Interviewer: The binder covers a largely hydrophobic surface, edged with acidic residues, on an ArsR family regulatory protein from Pseudomonadota.

The target sequence is: MKLANIIDFQKALGDETRIRILMVIYQHQLCLCHLAHIFKLANSTLSKHLDILRRNGFIHKRKQGRFHYFYFNSAYQQQLNWLFDILADDEIIQSDQKLVKQLIAQELEHLPEIHAKENIL

The starting design, an 88-residue minibinder, is: NEFDKLFKEFYKVLGKVESSDDPKKKIKELISILRKFADELEKIGLKKKAKRYAKAVDNADKIDNPVMALLAAIMIGKHLKKLVKKHQ

How do they meet?

Designer: The binder's fourth helix lies against target I6, F9, L13, W82 and I86, while its third helix forms salt bridges with target D85 and D89. Every structure and binding outcome here is a prediction from a modelled interface, not a measurement.

Interviewer: In your opinion, does the binder substitution M75V push predicted affinity up or down?

Designer: Far down, by prediction. Binder M75 rests against both L13 and W82 of the target, whereas valine keeps only W82, and contacts elsewhere with target M1, I6 and Y76 disappear. A short, branched side chain probably cannot span the site as methionine does. M75 stays.

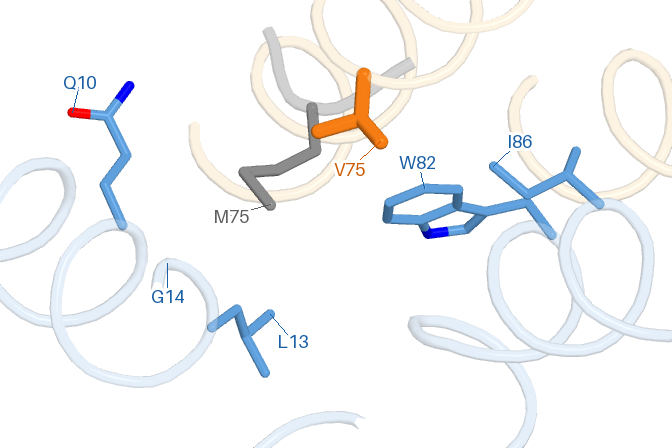
M75V beside target L13 and W82, with the old side chain gray, the new one orange and target residues blue. These views use one predicted model apiece and draw its polar contacts as dashes; the description keeps to bonds found in a majority of the models.

Interviewer: Would you expect A72G to bind less well than the starting design?

Designer: No, comparable binding is expected. Alanine's methyl group touches target W82, which glycine hardly reaches, so that small contact seems to contribute little. With no gain, alanine stays.

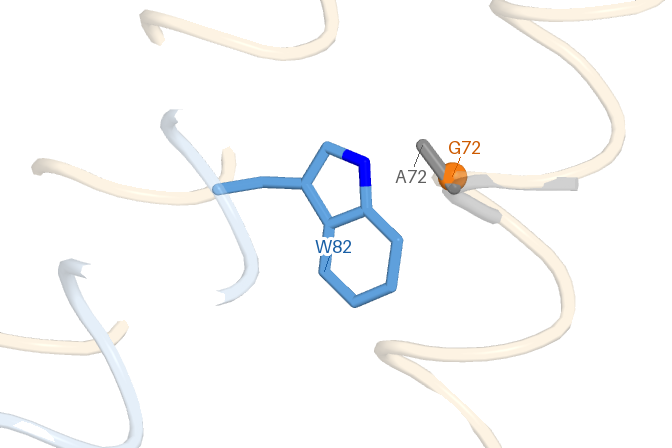
A72G beside target W82.

Interviewer: What's the likely effect of M75F?

Designer: A predicted loss in binding. Phenylalanine keeps target W82 and adds I19, L83, I86 and L87, but gives up L13. The rigid ring may fit less comfortably than a flexible chain, despite its new neighbours.

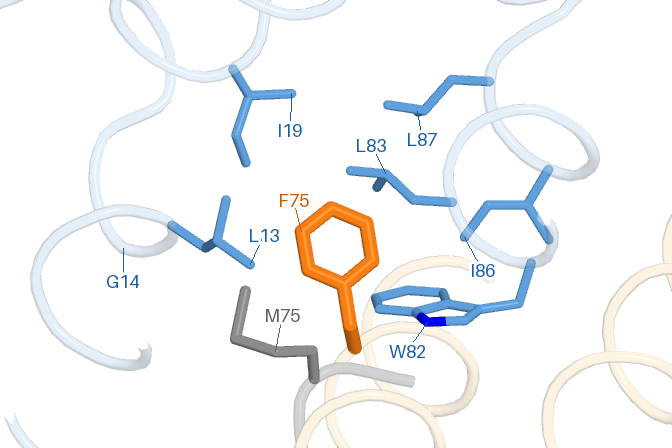
M75F among target L13, I19, W82, L83, I86 and L87.

Interviewer: Would you classify predicted binding with I74T as increased, decreased or unchanged?

Designer: Decreased, in the prediction. Isoleucine only grazes target I6 and Q10, and threonine grazes Q10 alone. Binder P23 also leaves target M1. Such faint contacts explain little, though threonine's lower preference for helices could matter.

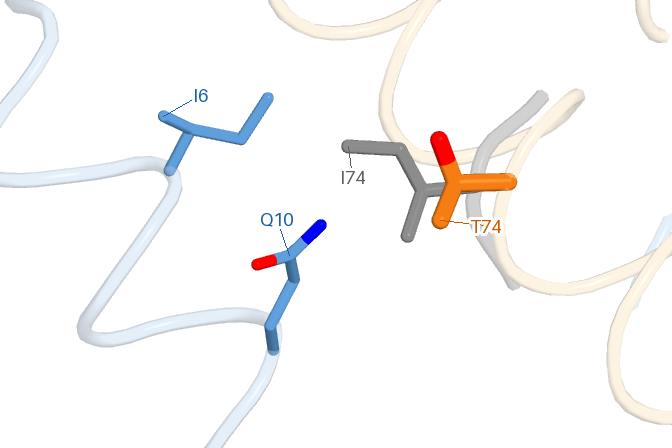
I74T near target I6 and Q10.

Interviewer: Is M68S expected to improve binding, or is it a liability?

Designer: It's a severe predicted liability. Binder M68 nestles against target F9, Y76 and Q79. The serine design cannot be placed reliably on the target, so its contacts are unknown, but a small polar group presumably cannot replace that packing.

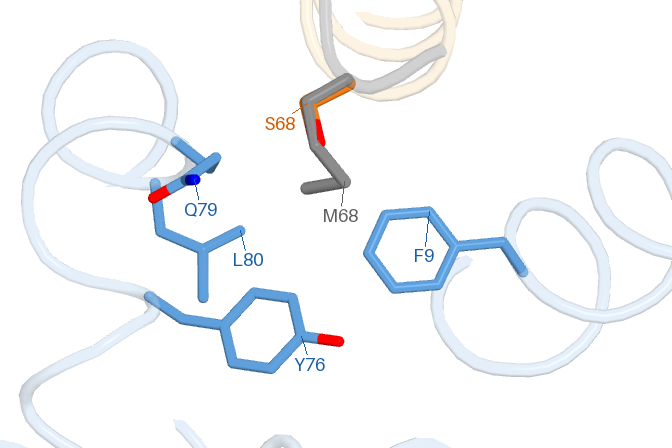
M68S with target F9, Y76, Q79 and L80.

Interviewer: Which way does I63K move the computed affinity?

Designer: Sharply down, as modelled. This binder loop residue leans on target Q79. Lysine preserves that contact and adds a hydrogen bond to the backbone of target Q78, so the contacts alone don't explain the loss. Partly burying a charge may cost more than the bond returns.

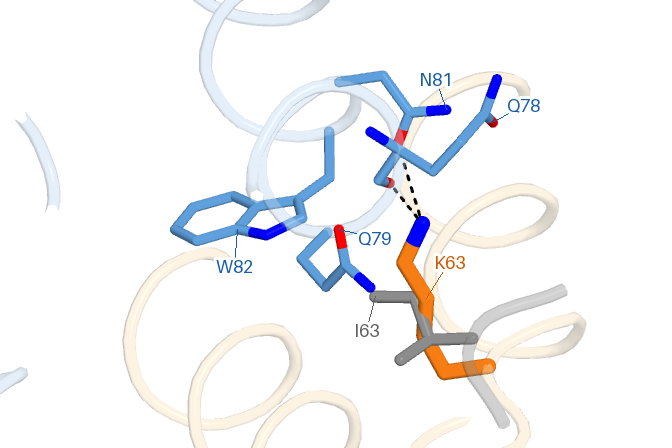
I63K near target Q78, Q79, N81 and W82.

Interviewer: Is Y53W expected to bind less well than the starting design?

Designer: Yes, it is predicted to bind less well. Either ring reaches target I86 from the binder's third helix, so the extra bulk finds no new partner, and binder P23 loses target M1. The cause remains unclear.

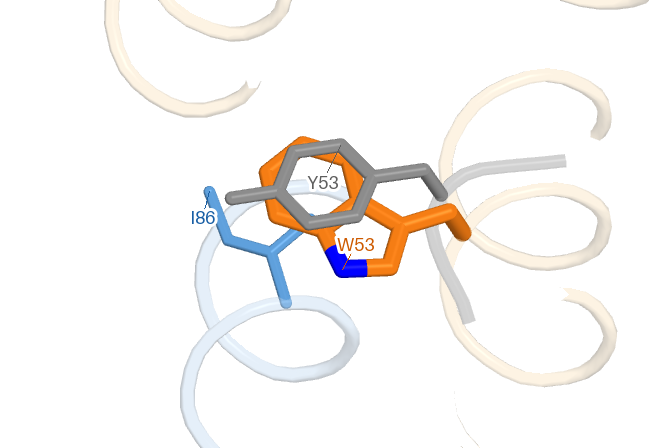
Y53W beside target I86.

Interviewer: What is likely to come of E18V and Y53M together?

Designer: A predicted loss. In the first helix, valine gives up the glutamate's contact with target L3, while methionine at 53 only brushes target I86. A new salt bridge from binder K48 to target D89 apparently fails to compensate. Neither substitution can be blamed alone, and the starting design remains the best design so far.

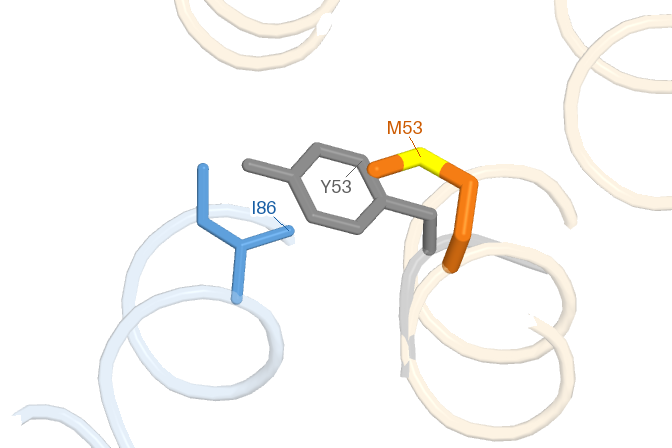
Y53M beside target I86.

Interviewer: Is modelled binding increased, decreased or unchanged by H79F?

Designer: Increased, by prediction. Binder H79, in the fourth helix, touches only target I86, while phenylalanine meets W82, L83, I86 and L87. Binder A56 and I76 also settle against target I86. A nonpolar ring probably suits this oily patch better than polar histidine. H79F is carried forward into the best design so far.

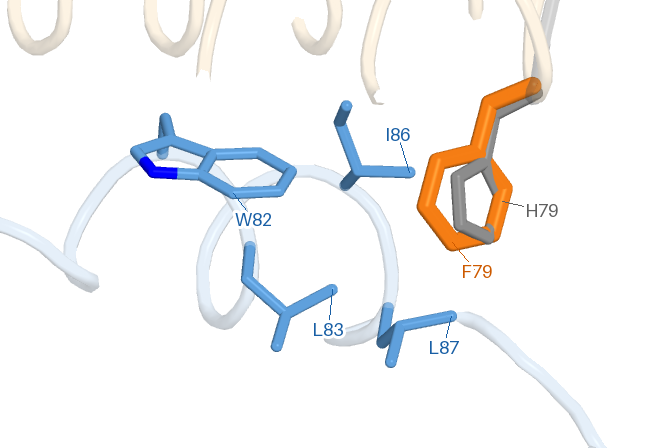
H79F among target W82, L83, I86 and L87.

Interviewer: On that background, is A72G a help or a liability?

Designer: Neither; it's predicted to be neutral. Glycine again nearly loses target W82. Binder V67 picks up target M1, and binder K78 hydrogen bonds to target Q10, with no net benefit. Alanine is retained.

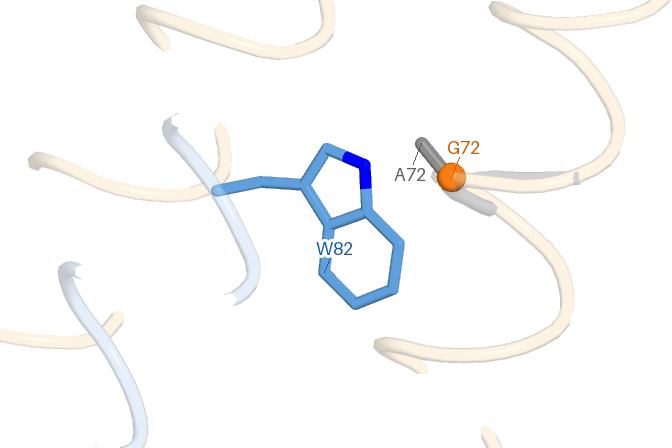
A72G next to target W82.

Interviewer: Do you think V67E with L71F pushes predicted affinity up or down?

Designer: Up, as computed. Both sit in the fourth helix. Valine at 67 contacts target I6 and F9, whereas glutamate lies against I6 and K2 and hydrogen bonds to the K2 backbone. Phenylalanine at 71 keeps leucine's contacts with target F9 and Q10 and extends to L13 and W82.

Binder M75 and K78 also engage target Q10, although binder R52 loses its salt bridge to target D89. A polar bond at the rim and fuller packing in the centre could both help, so the credit belongs to the pair. Both join H79F in the best design so far.

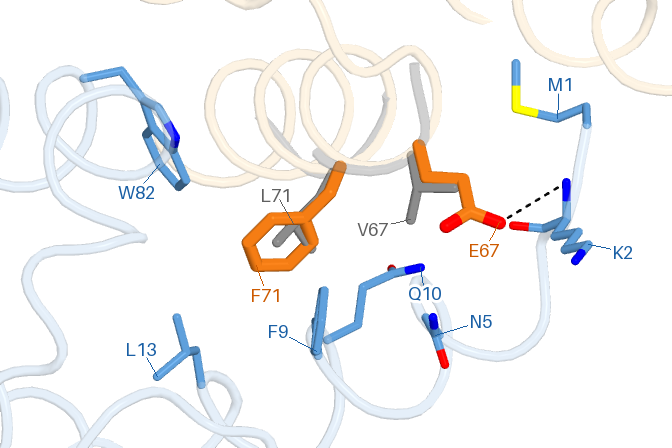
V67E and L71F with target K2, F9, Q10, L13 and W82.

Interviewer: Would you expect R52N to bind less well than that design?

Designer: No, I'd expect similar binding. In the third helix, arginine's contact with target A88 gives way to asparagine's hydrogen bond with target D89. This edge position seems to accept either polar side chain. R52 stays.

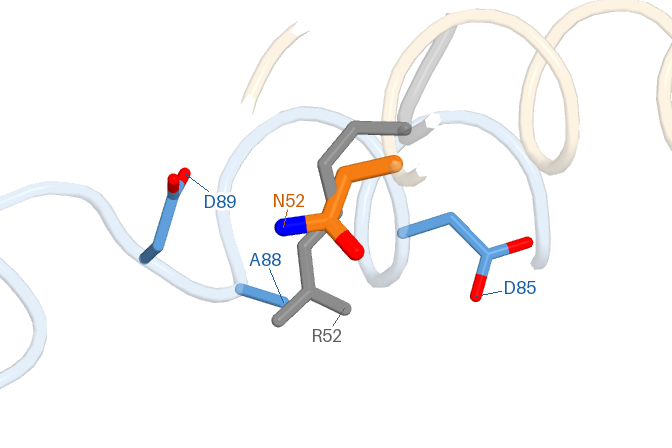
R52N near target D85, A88 and D89.

Interviewer: What's the likely effect of A72G now that binder F71 is next door?

Designer: No real change is predicted. Contact with target W82 fades as before, and binder F79 loses target L87. The methyl group looks dispensable in each background, but removing it earns nothing, so it stays.

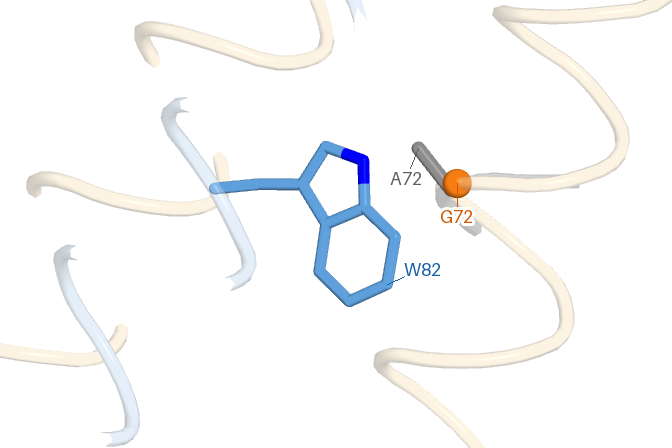
A72G and target W82.

Interviewer: How would you classify computed binding with P66L and L80M?

Designer: Essentially unchanged, in the prediction. Early in the fourth helix, proline rests on target M1, which leucine only skims. Binder position 80 has no lasting contact with the target as either leucine or methionine. Both seem peripheral, and neither substitution is kept.

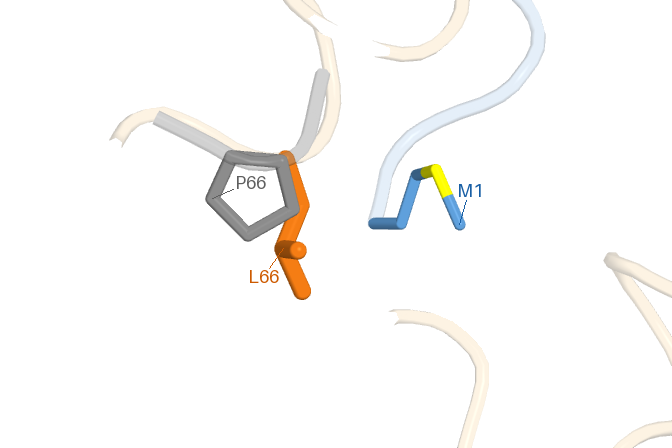
P66L beside target M1.

Interviewer: Is M68R expected to help binding or hurt it?

Designer: It is predicted to hurt. Arginine lies against target F9 and Q79 just as methionine does, so lost partners aren't the explanation. Its long stem may supply packing that serine cannot, while its charge sits poorly in a partly nonpolar site.

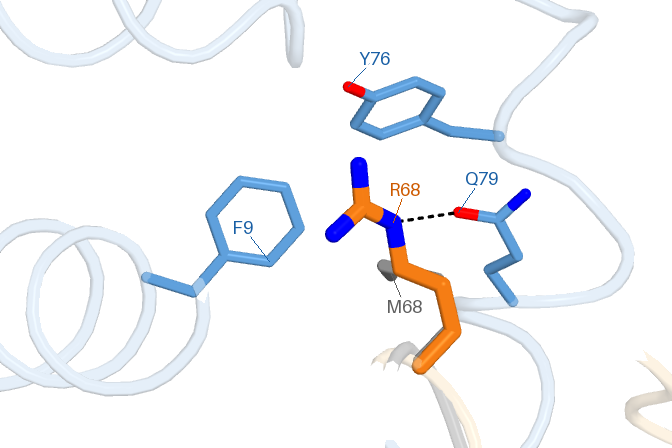
M68R with target F9, Y76 and Q79.

Interviewer: Where do F71W and A72N together take the predicted affinity?

Designer: A long way down, as modelled. Tryptophan trades target Q10 for I6 and Q79, and asparagine still touches target W82. Binder E18 loses target L3, binder I63 shifts from target Q79 to Q78, and the backbone hydrogen bond from binder K62 to target Q78 disappears. The bigger ring may crowd the interface, or the polar amide may resist burial, but their effects can't be separated.

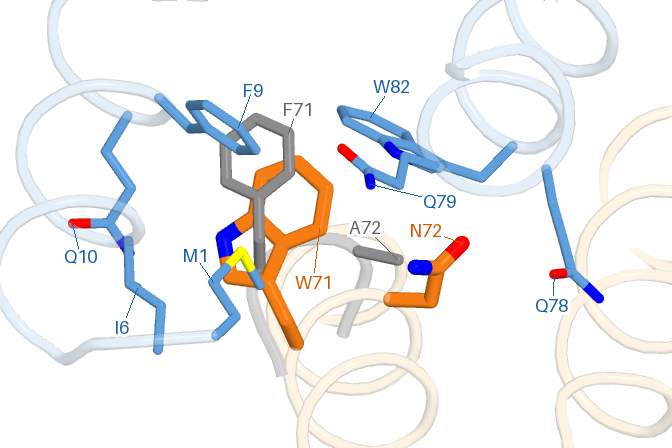
F71W and A72N among target I6, F9, Q10, Q79 and W82.

Interviewer: Is K49A with M75F expected to bind less well than the best design so far?

Designer: Yes, it is predicted to bind far less well. Alanine in the third helix removes a salt bridge to target D89. Phenylalanine keeps target W82 but exchanges Q10 and L13 for L83, and binder F79 comes off target W82. M75F alone is unfavorable in the starting design, so it plausibly contributes, while the share of K49A is unknown.

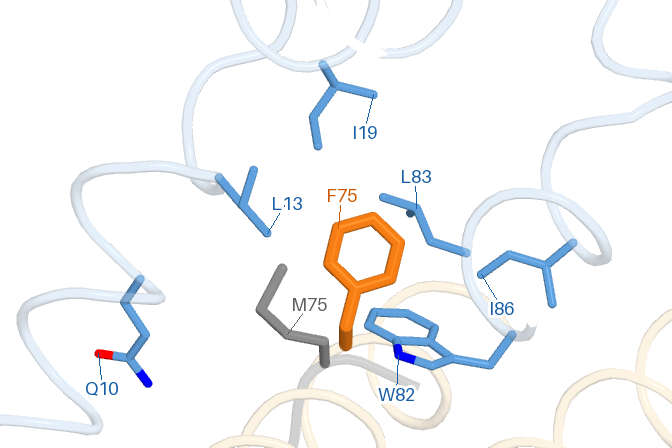
M75F among target Q10, L13, W82 and L83.

Interviewer: What is M75L likely to do?

Designer: Cause a large predicted loss. Leucine holds target L13 and W82 but loses Q10, while binder E18 and K62 lose their links to target L3 and Q78. Reaching L13 is evidently not enough. Taken with valine and phenylalanine, this suggests the site needs methionine's slender, flexible shape.

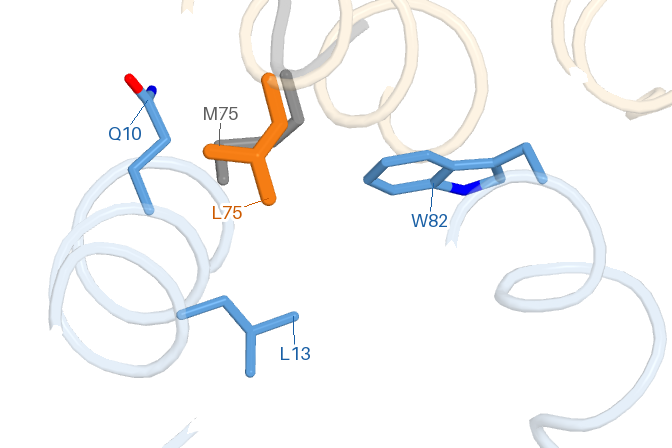
M75L with target Q10, L13 and W82.

Interviewer: Does N59S leave modelled binding increased, decreased or unchanged?

Designer: About unchanged, by prediction. Serine, in the third helix, preserves asparagine's contact with target N81 and its hydrogen bond to D85, and also touches W82. The salt bridge to target D89 passes from binder K49 to R52. Either small polar residue seems adequate, and N59 stays.

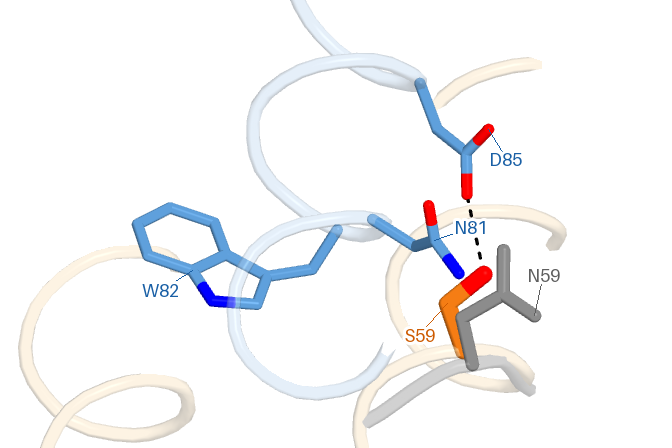
N59S near target N81, W82 and D85.

Interviewer: Which design is best overall?

Designer: The one carrying V67E, L71F and H79F. It is predicted to bind far better than the starting design, and its interface is modelled with confidence.

Its sequence is: NEFDKLFKEFYKVLGKVESSDDPKKKIKELISILRKFADELEKIGLKKKAKRYAKAVDNADKIDNPEMALFAAIMIGKFLKKLVKKHQ

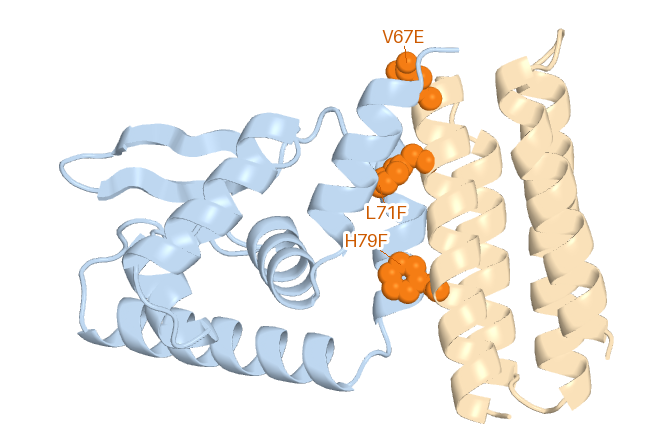
The final complex, with the target pale blue, the binder pale orange and the side chains changed by V67E, L71F and H79F as orange spheres.

Interviewer: What does this target want from a binder?

Designer: The predictions favor a helix that lays well-fitted hydrophobic side chains across target F9, L13, W82, L83, I86 and L87. Phenylalanine at binder position 79 has the clearest support, since it helps on its own. Phenylalanine at 71 is favored together with glutamate at 67, which reaches the target backbone at K2. Methionine is preferred at binder 75, spanning target Q10, L13 and W82, and at binder 68, against target F9 and Q79.

Around that core, the predictions favor keeping binder I63, I74 and Y53, with polar or basic residues facing target D85 and D89. There is some freedom at binder 52, 59, 66 and 80, and position 72 accepts alanine or glycine.

They disfavor valine, leucine or phenylalanine at binder 75, serine or arginine at 68, lysine at 63, and tryptophan at 71 combined with asparagine at 72. On this surface, a side chain's shape and polarity appear to matter more than how many target residues it touches.